# Editing an antibody against a bacterial PadR-family regulator

The target is a bacterial transcription regulator PadR N-terminal domain-containing protein.

Target sequence: MATAVPALSYTGLFVLQALERGHRFGFDIMDVTGLPSGTIYPALRRLEALALVRSDWEPNHRAREEGRPRRRYYELTPAGRRRLGEAEVRYRALGRLFARRSSS

Starting antibody Fv, numbered sequentially along each chain: VH: QVQLVQSGAEVKKPGSSVKVSCKASGYTLTNYFINWVRQAPGQGLEWMGRVYLKDGKTDYAEKFKKRVTITADKSTSTAYMELSSLRSEDTAVYYCARYQLLPVPRNYWGQGTLVTVSS VL: EIVLTQSPDFQSVTPKEKVTITCSANSALSFVYWYQQKPDQSPKLWVHGTSRLASGVPSRFSGSGSGTDFTLTINSLEAEDAATYYCHHTQEHPRTFGGGTKVEIK

Structure prediction before any mutation:
């Protein structure tokens, strides 16, 4: 057996999905998931601690061009992309089972 | 069931202002953006700006920044878009919209508000 | 500002034939959205994340692309698919739409 990997919470899954879809800033992640800052930022911290996500500040020149403070962006690591793929397979199978029940 | 319900059509004179409302009904959470998009007759879609319903934080398209004010009233789950110094080219249908892509894609648009600017 | 250029502006297509709509950006995008709009209706989300169909969108639709070039395809046109399609990005402000592609039957 390969190394055991902790299961993603639903919140963790949604954050990884938002990042995979290119939503790199905290407000945009909250917007597309509908989850509040008190949920999103702890999830980002946990995922970063697991090396599934990394973060950094946007370049100064970009923020100056747009006339705003620098924003912290987030993105998937290679490990994060692999973990998201595994979780989506699992949840896709569950979704199919629930969809059959719901449509009866 | 979430619906975005907008205020009714308006006829305005050049130089005046218009304020369009967008009420989210059937849902009481406020941690999302309401976007404002307009469409002139026979033309495409043009993003104007957005407001975070919970705290009123806004982002504006530069083209509109000097003439548009977008506000929110979280107690009524209502966003407002006010456009001033109206010109004939501001004649359009004004939409409010909310994006929610996760966990399941849901996209909510208001019914649109026709604003006609004529002398 | 990121400009999205759609092509063609207009297509009249025989039922069951393939429709291809392109969207070209003046700088690279991580993804695009596609919207469908019928006359006198609000736009509807059709595709998100470049290739992911929104809920209720028929499987005859597909989205693809990367970098600056994106495509929406209807493999076999049905009557209810007659509409204007817009690509859209949210990568930076202003969020912009393509100019639209009107698809008609015959």
């Amino acid at each position: 057996m390969a190394t055991a990997v902790p299961a993603l919470s639903y919140t963790g899954l949604f954050v990884l999905q938002a990042l995979e879809r290119g939503h790199r800033f905290g407000f945009d992640i909250m917007d597309v998931t509908g989850l509040p800052s008190g949920t999103i930022y702890p999830a980002l911290r946990r995922l970063e601690a697991l090396a599934l996500v990394r973060s950094d500040w946007e370049p100064n020149h970009r923020a100056r061009e747009e006339g705003r403070p620098r924003r912290r962006y987030y993105e998937l690591t290679p490990a994060g992309r692999r973990r998201l793929g595994e979780a989506e397979v699992r949840y896709r199978a569950l979704g199919r089972l629930f969809a059959r029940r719901s449509s009866s | 069931q979430v619906q975005l319900v907008q205020s009714g059509a308006e006829v305005k004179k050049p130089g005046s202002s218009v304020k369009v409302s967008c009420k989210a009904s059937g849902y009481t959470l406020t941690n999302y953006f309401i976007n404002w998009v307009r469409q002139a007759p026979g033309q495409g879609l043009e993003w104007m700006g957005r407001v975070y319903l919970k705290d009123g934080k806004t982002d504006y398209a530069e083209k509109f920044k000097k003439r548009v004010t977008i506000t929110a009233d979280k107690s009524t789950s209502t966003a407002y878009m006010e456009l001033s110094s109206l010109r004939s080219e501001d004649t359009a249908v004004y939409y409010c919209a909310r994006y929610q892509l996760l966990p399941v894609p849901r996209n909510y648009w208001g019914q649109g508000t026709l604003v006609t600017v004529s002398s | 500002e990121i400009v999205l250029t759609q092509s063609p502006d207009f297509q009249s297509v025989t039922p069951k034939e393939k429709v291809t709509i392109t969207c070209s950006a003046n700088s690279a995008l991580s993804f695009v959205y596609w919207y469908q709009q019928k006359p006198d209706q609000s736009p509807k989300l059709w595709v998100h994340g470049t290739s992911r169909l929104a809920s209720g969108v028929p499987s005859r639709f597909s989205g693809s692309g990367s970098g600056t070039d994106f495509t929406l395809t209807i493999n076999s046109l049905e009557a209810e698919d007659a509409a204007t399609y817009y690509c859209h990005h949210t990568q930076e402000h202003p969020r912009t739409f393509g100019g639209g592609t009107k698809v008609e039957i015959k």

All structures and effects on binding here are computed predictions, not measurements.

## Design 1

The edits were heavy-chain Q100M + light-chain R95I. Q100 had grazed target D31, V32 and T33, while R95 had formed a salt bridge with target D28.

The pair was predicted to impair binding and was dropped. The complex could not be modelled reliably, but isoleucine has no charge to offer D28, which may have contributed.

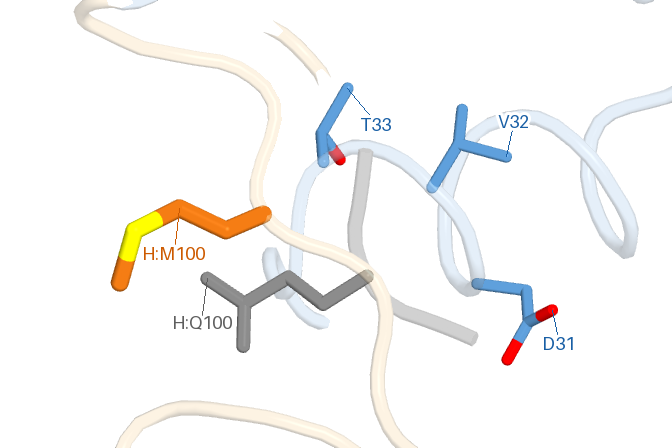
Heavy-chain Q100M near target D31, V32 and T33, with the old side chain gray, the new one orange and target residues blue. Throughout, dashed lines are the polar contacts of just the one model drawn; the discussion ignores those that don't recur across predictions.

## Design 2

Heavy-chain Q100N + L101P + L102M came with light-chain F31Y. In CDR-H3, Q100 had made only light contact, while L101 and L102 had hydrogen-bonded to target V32, backbone to backbone. F31 had rested against target R21, G22 and H23.

Binding was predicted to suffer, so the starting antibody stayed. No dependable placement emerged. Proline lacks a backbone NH and might have disturbed the pairing with V32.

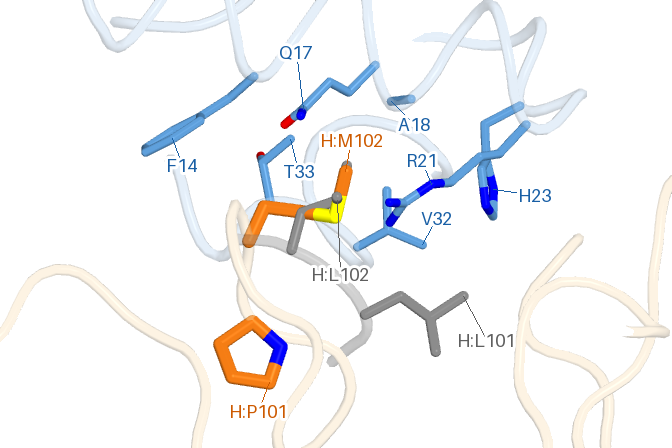
Heavy-chain L101P + L102M among target F14, Q17, A18, R21, V32 and T33.

## Design 3

Next came heavy-chain Y52T + L101I + L102Y. Y52 had leaned on target F27, L101 on V32, and L102 on Q17, A18, R21, V32 and T33.

This set was predicted to impair binding and was discarded. With the placement uncertain, one can only guess that threonine covered F27 poorly or that tyrosine crowded the leucine's niche.

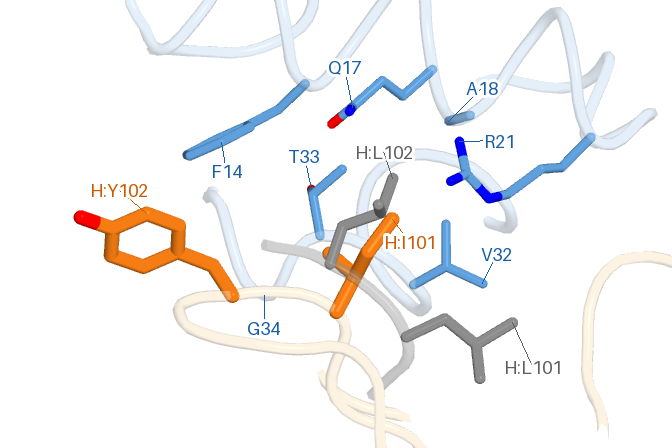
Heavy-chain L101I + L102Y, laid onto the earlier pose, near target Q17, A18, R21, V32 and T33.

## Design 4

The edits were light-chain F31E + E92D. F31 had lain against target R21, G22 and H23, and E92 had sat near the like-charged target E66.

Together they were predicted to improve binding, giving a new best design so far. The antibody shifted, and salt bridges joined light-chain E31 to target R21, light-chain D92 to target R62, and heavy-chain R50 to target D31. Better charge matching probably explains the gain.

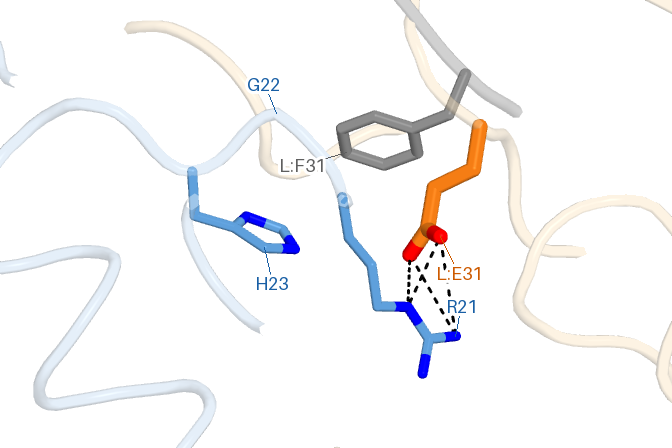
Light-chain F31E beside target R21, G22 and H23.

## Design 5

Heavy-chain K57S + P103V joined light-chain T90A + D92V. K57 had touched target F27 and P103 target F14. T90 had hydrogen-bonded to target H23, and D92 had paired with target R62.

The combination was predicted to impair binding greatly, leaving design 4 in place. It gave no trustworthy complex, perhaps because several separate footholds changed at once.

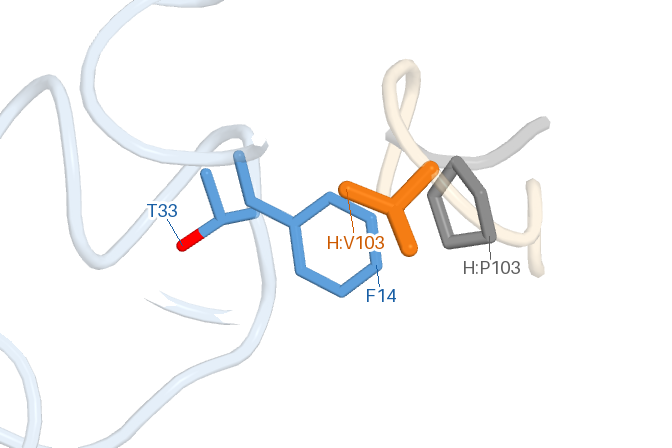
Heavy-chain P103V near target F14 and T33.

## Design 6

Heavy-chain R50K + Y52F altered CDR-H2. R50 had touched target F27 and formed salt bridges with D28 and D31, while Y52 had covered target M30 and P36.

Although conservative, the edits were predicted to impair binding and were not kept. K50 held its salt bridges but left F27, and F52 lost P36. Thinner packing was a plausible cause.

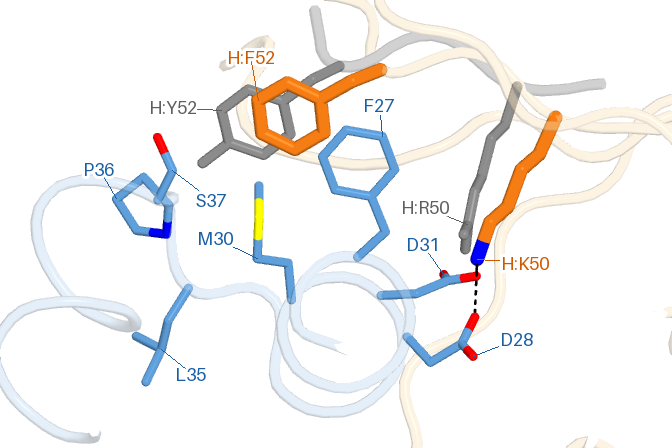
Heavy-chain R50K + Y52F facing target F27, D28, M30, D31 and P36.

## Design 7

The edits were heavy-chain L101Q + L102I. Both leucines had backbone hydrogen bonds to target V32, and L102 had also touched target Q17, A18 and T33.

Predicted binding was essentially unchanged, so design 4 remained the best design so far. The backbone bonds survived, Q101's backbone reached target R21, and I102 added target F14, R21 and V32. The extra contacts brought no clear benefit, suggesting that the backbone pairing mattered more.

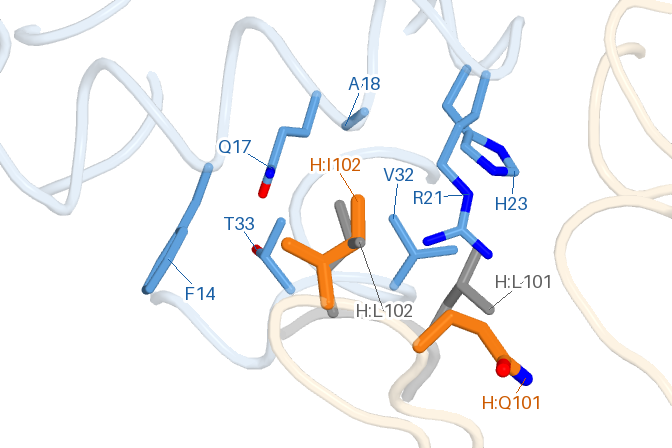
Heavy-chain L101Q + L102I among target F14, Q17, A18, R21, V32 and T33.

## Design 8

Heavy-chain F33V + Y99L accompanied light-chain T90I. F33 had contacted target F27, M30 and D31, Y99 had brushed D31, and T90 had hydrogen-bonded to target H23.

The three were predicted to improve binding and were carried forward. V33 kept the same partners. I90 retained a backbone bond to H23 and nestled against it and target V32. Heavy-chain Y52 gained target F27 and a hydrogen bond to the S37 backbone, although light-chain R95 lost target D28. Trimming the aromatics may have let the surfaces settle together.

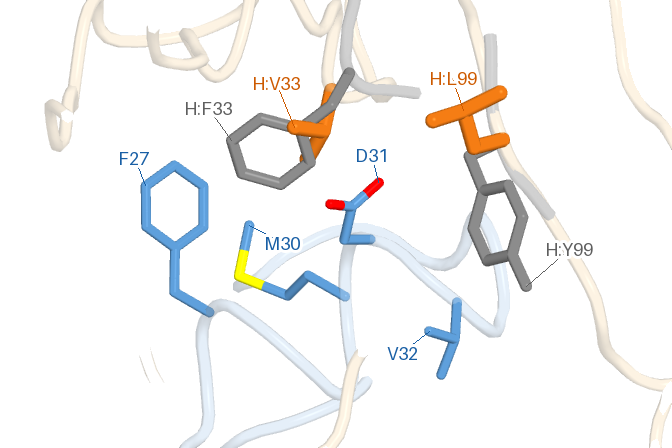
Heavy-chain F33V + Y99L near target F27, M30, D31 and V32.

## Design 9

The edits were heavy-chain V104I + light-chain Q91P. V104 had no lasting target contact, and Q91 had only skimmed target R21 and G22.

Improved binding was predicted, making this the best design so far. I104 still made no steady contact, but P91 fitted against target G22 and H23. Light-chain D92 paired with target R24, and light-chain S30 bonded to the target R21 backbone. Proline may have stiffened CDR-L3 in a suitable shape.

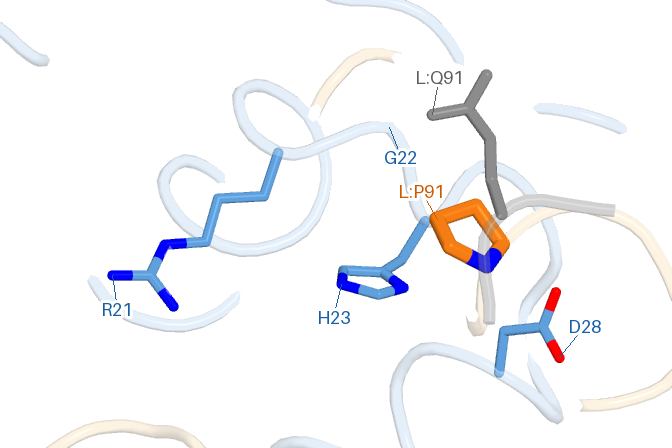
Light-chain Q91P beside target R21, G22 and H23.

## Design 10

Heavy-chain R50K + K54G + R98K came with light-chain S30K. R50 had engaged target F27, D28 and D31, K54 had no steady partner, and R98 had grazed target G34. S30 had bonded to the target R21 backbone.

This set was predicted to improve binding and replaced design 9. K50 kept F27 and its salt bridges while fitting closely against D31. K30 bonded to the target E20 backbone and touched G22. Either lysine may have helped, and R50K, part of the setback in design 6, was evidently tolerable in this setting.

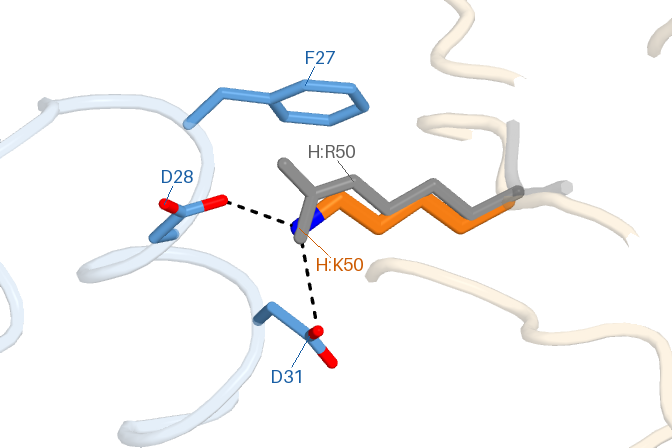
Heavy-chain R50K facing target F27, D28 and D31.

## Design 11

The edits were heavy-chain N35I + light-chain D92R. N35 had hydrogen-bonded to target D31, and D92 had formed a salt bridge with target R24.

They were predicted to impair binding severely, and design 10 stood. The antibody moved, I35 lost contact, and R92 made a backbone bond to target D31 instead. Removing a polar partner and reversing a matched charge probably unseated it.

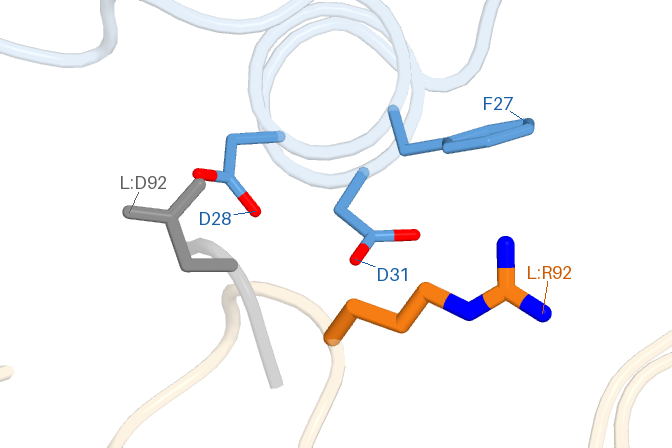
Light-chain D92R near target F27, D28 and D31, with the old binder laid onto the new pose.

## Design 12

Heavy-chain L29F + V33F + L101Y joined light-chain P91E. L29 had no steady target contact, V33 had touched target F27, M30 and D31, L101 had lain on V32, and P91 on G22 and H23.

A large loss of binding was predicted, and none was retained. F33 gained no partners, Y101 kept only its backbone bond, and E91 made only glancing contact. Heavy-chain N35 lost target D31, and heavy-chain Y52 lost P36 and S37. Restored bulk at 33 may have displaced these neighbours.

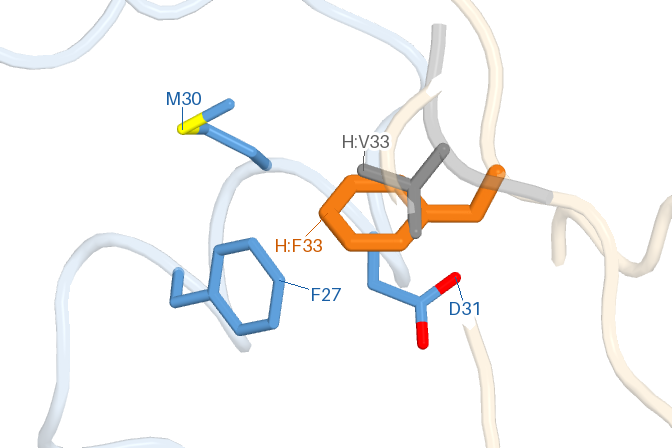
Heavy-chain V33F against target F27, M30 and D31.

## Design 13

The edits were heavy-chain Y52V + D59W + Q100H. Y52 had spanned target F27, M30, P36 and S37. D59 had touched F27 near the like-charged D28, and Q100 had bonded to the target T33 backbone.

These were predicted to impair binding sharply and were rejected. H100 preserved its bond and W59 spread over target F25, F27, R68 and R71, but V52 reached only F27 and M30. The new tryptophan contacts apparently could not offset the lost reach.

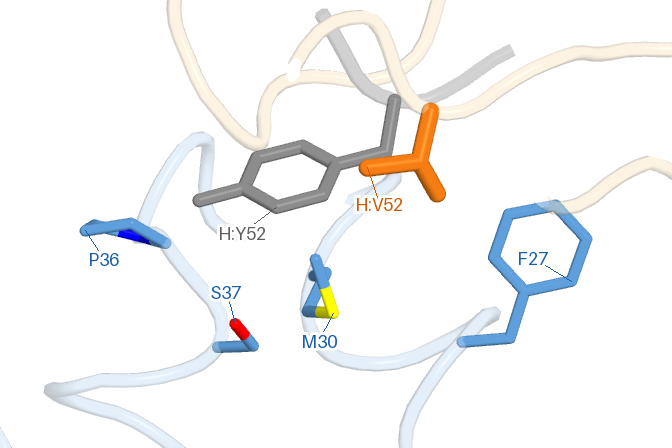
Heavy-chain Y52V near target F27, M30, P36 and S37.

## Design 14

Heavy-chain K50I + Y52K + T58D came with light-chain P91T. K50 had paired with target D28 and D31, Y52 had stretched from F27 to S37, and T58 had brushed F27. P91 had rested on target G22 and H23.

Binding was predicted to fall steeply, so design 10 stayed. I50 formed no salt bridges, K52 missed target P36 and S37, D58 lost contact, and T91 only grazed G22. Leaving the target's aspartates without their lysine was probably costly.

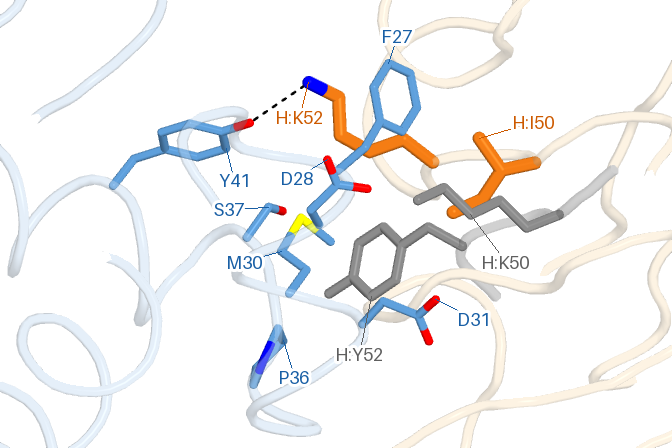
Heavy-chain K50I + Y52K facing target F27, D28, M30, D31, P36 and S37.

## Design 15

The edits were heavy-chain Y52I + L101K and light-chain G49R. Y52 had covered target F27, M30, P36 and S37, L101 had lain against V32, and G49 had skimmed R21.

This design was predicted to impair binding greatly and was set aside. I52 fell short of P36 and S37, K101 kept only its backbone bond, and R49 put positive charge beside R21. Lost packing and repulsion could both have contributed.

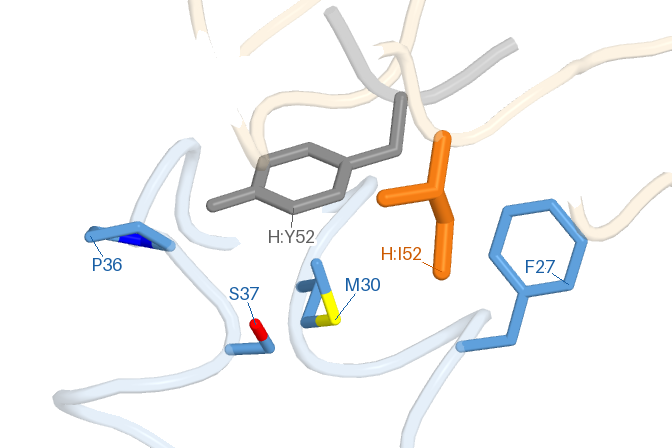
Heavy-chain Y52I near target F27, M30, P36 and S37.

## Design 16

Heavy-chain V51W + P103F accompanied light-chain K30Q + E31L. V51 had brushed target F27 and P103 had touched F14. K30 had contacted target E20 and G22, while E31 had formed a salt bridge with R21.

The edits were predicted to impair binding markedly and were dropped. W51 and F103 gained no partners. Q30 hydrogen-bonded to R21 and L31 lay against it, but neither could balance its charge, a likely part of the loss.

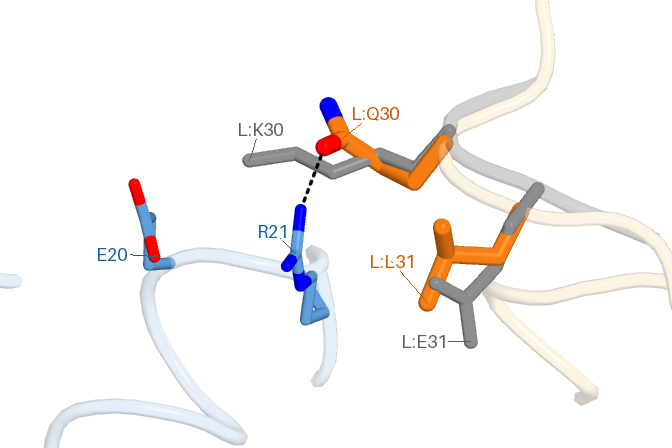
Light-chain K30Q + E31L beside target E20 and R21, with the old binder laid onto the new pose.

## The resulting antibody

Design 10 was the best overall, with a confidently modelled interface and far better predicted binding than the start. It carried heavy-chain F33V + R50K + K54G + Y99L + R98K + V104I and light-chain S30K + F31E + T90I + Q91P + E92D.

Final sequence: VH: QVQLVQSGAEVKKPGSSVKVSCKASGYTLTNYVINWVRQAPGQGLEWMGKVYLGDGKTDYAEKFKKRVTITADKSTSTAYMELSSLRSEDTAVYYCAKLQLLPIPRNYWGQGTLVTVSS VL: EIVLTQSPDFQSVTPKEKVTITCSANSALKEVYWYQQKPDQSPKLWVHGTSRLASGVPSRFSGSGSGTDFTLTINSLEAEDAATYYCHHIPDHPRTFGGGTKVEIK

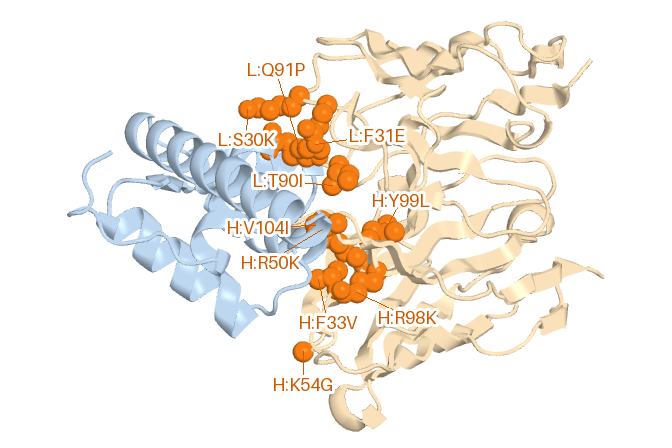
The final complex, with the target pale blue, the antibody pale orange and side chains that differ from the start as orange spheres.

## What this target wants

Edits always came in groups, so individual preferences remain inferences.

The predictions favored matched charges: lysine or arginine at heavy-chain 50 for target D28 and D31, with heavy-chain N35 as a polar partner for D31, and acids at light-chain 31 and 92 for target R21 and R24.

Over target F27 and M30, they favored a compact valine at heavy-chain 33 and a tyrosine at heavy-chain 52 that extended to P36 and S37. Heavy-chain 101 and 102 anchored to target V32 through their backbones, with leucines or the glutamine and isoleucine pair, while heavy-chain P103 met F14. Light-chain K30, I90 and P91 suited the target stretch from E20 to H23.

The predictions argued against replacing heavy-chain Y52, placing proline at heavy-chain 101 or aromatics at heavy-chain 101 to 103, removing the matched charges, and adding positive charge right against target R21.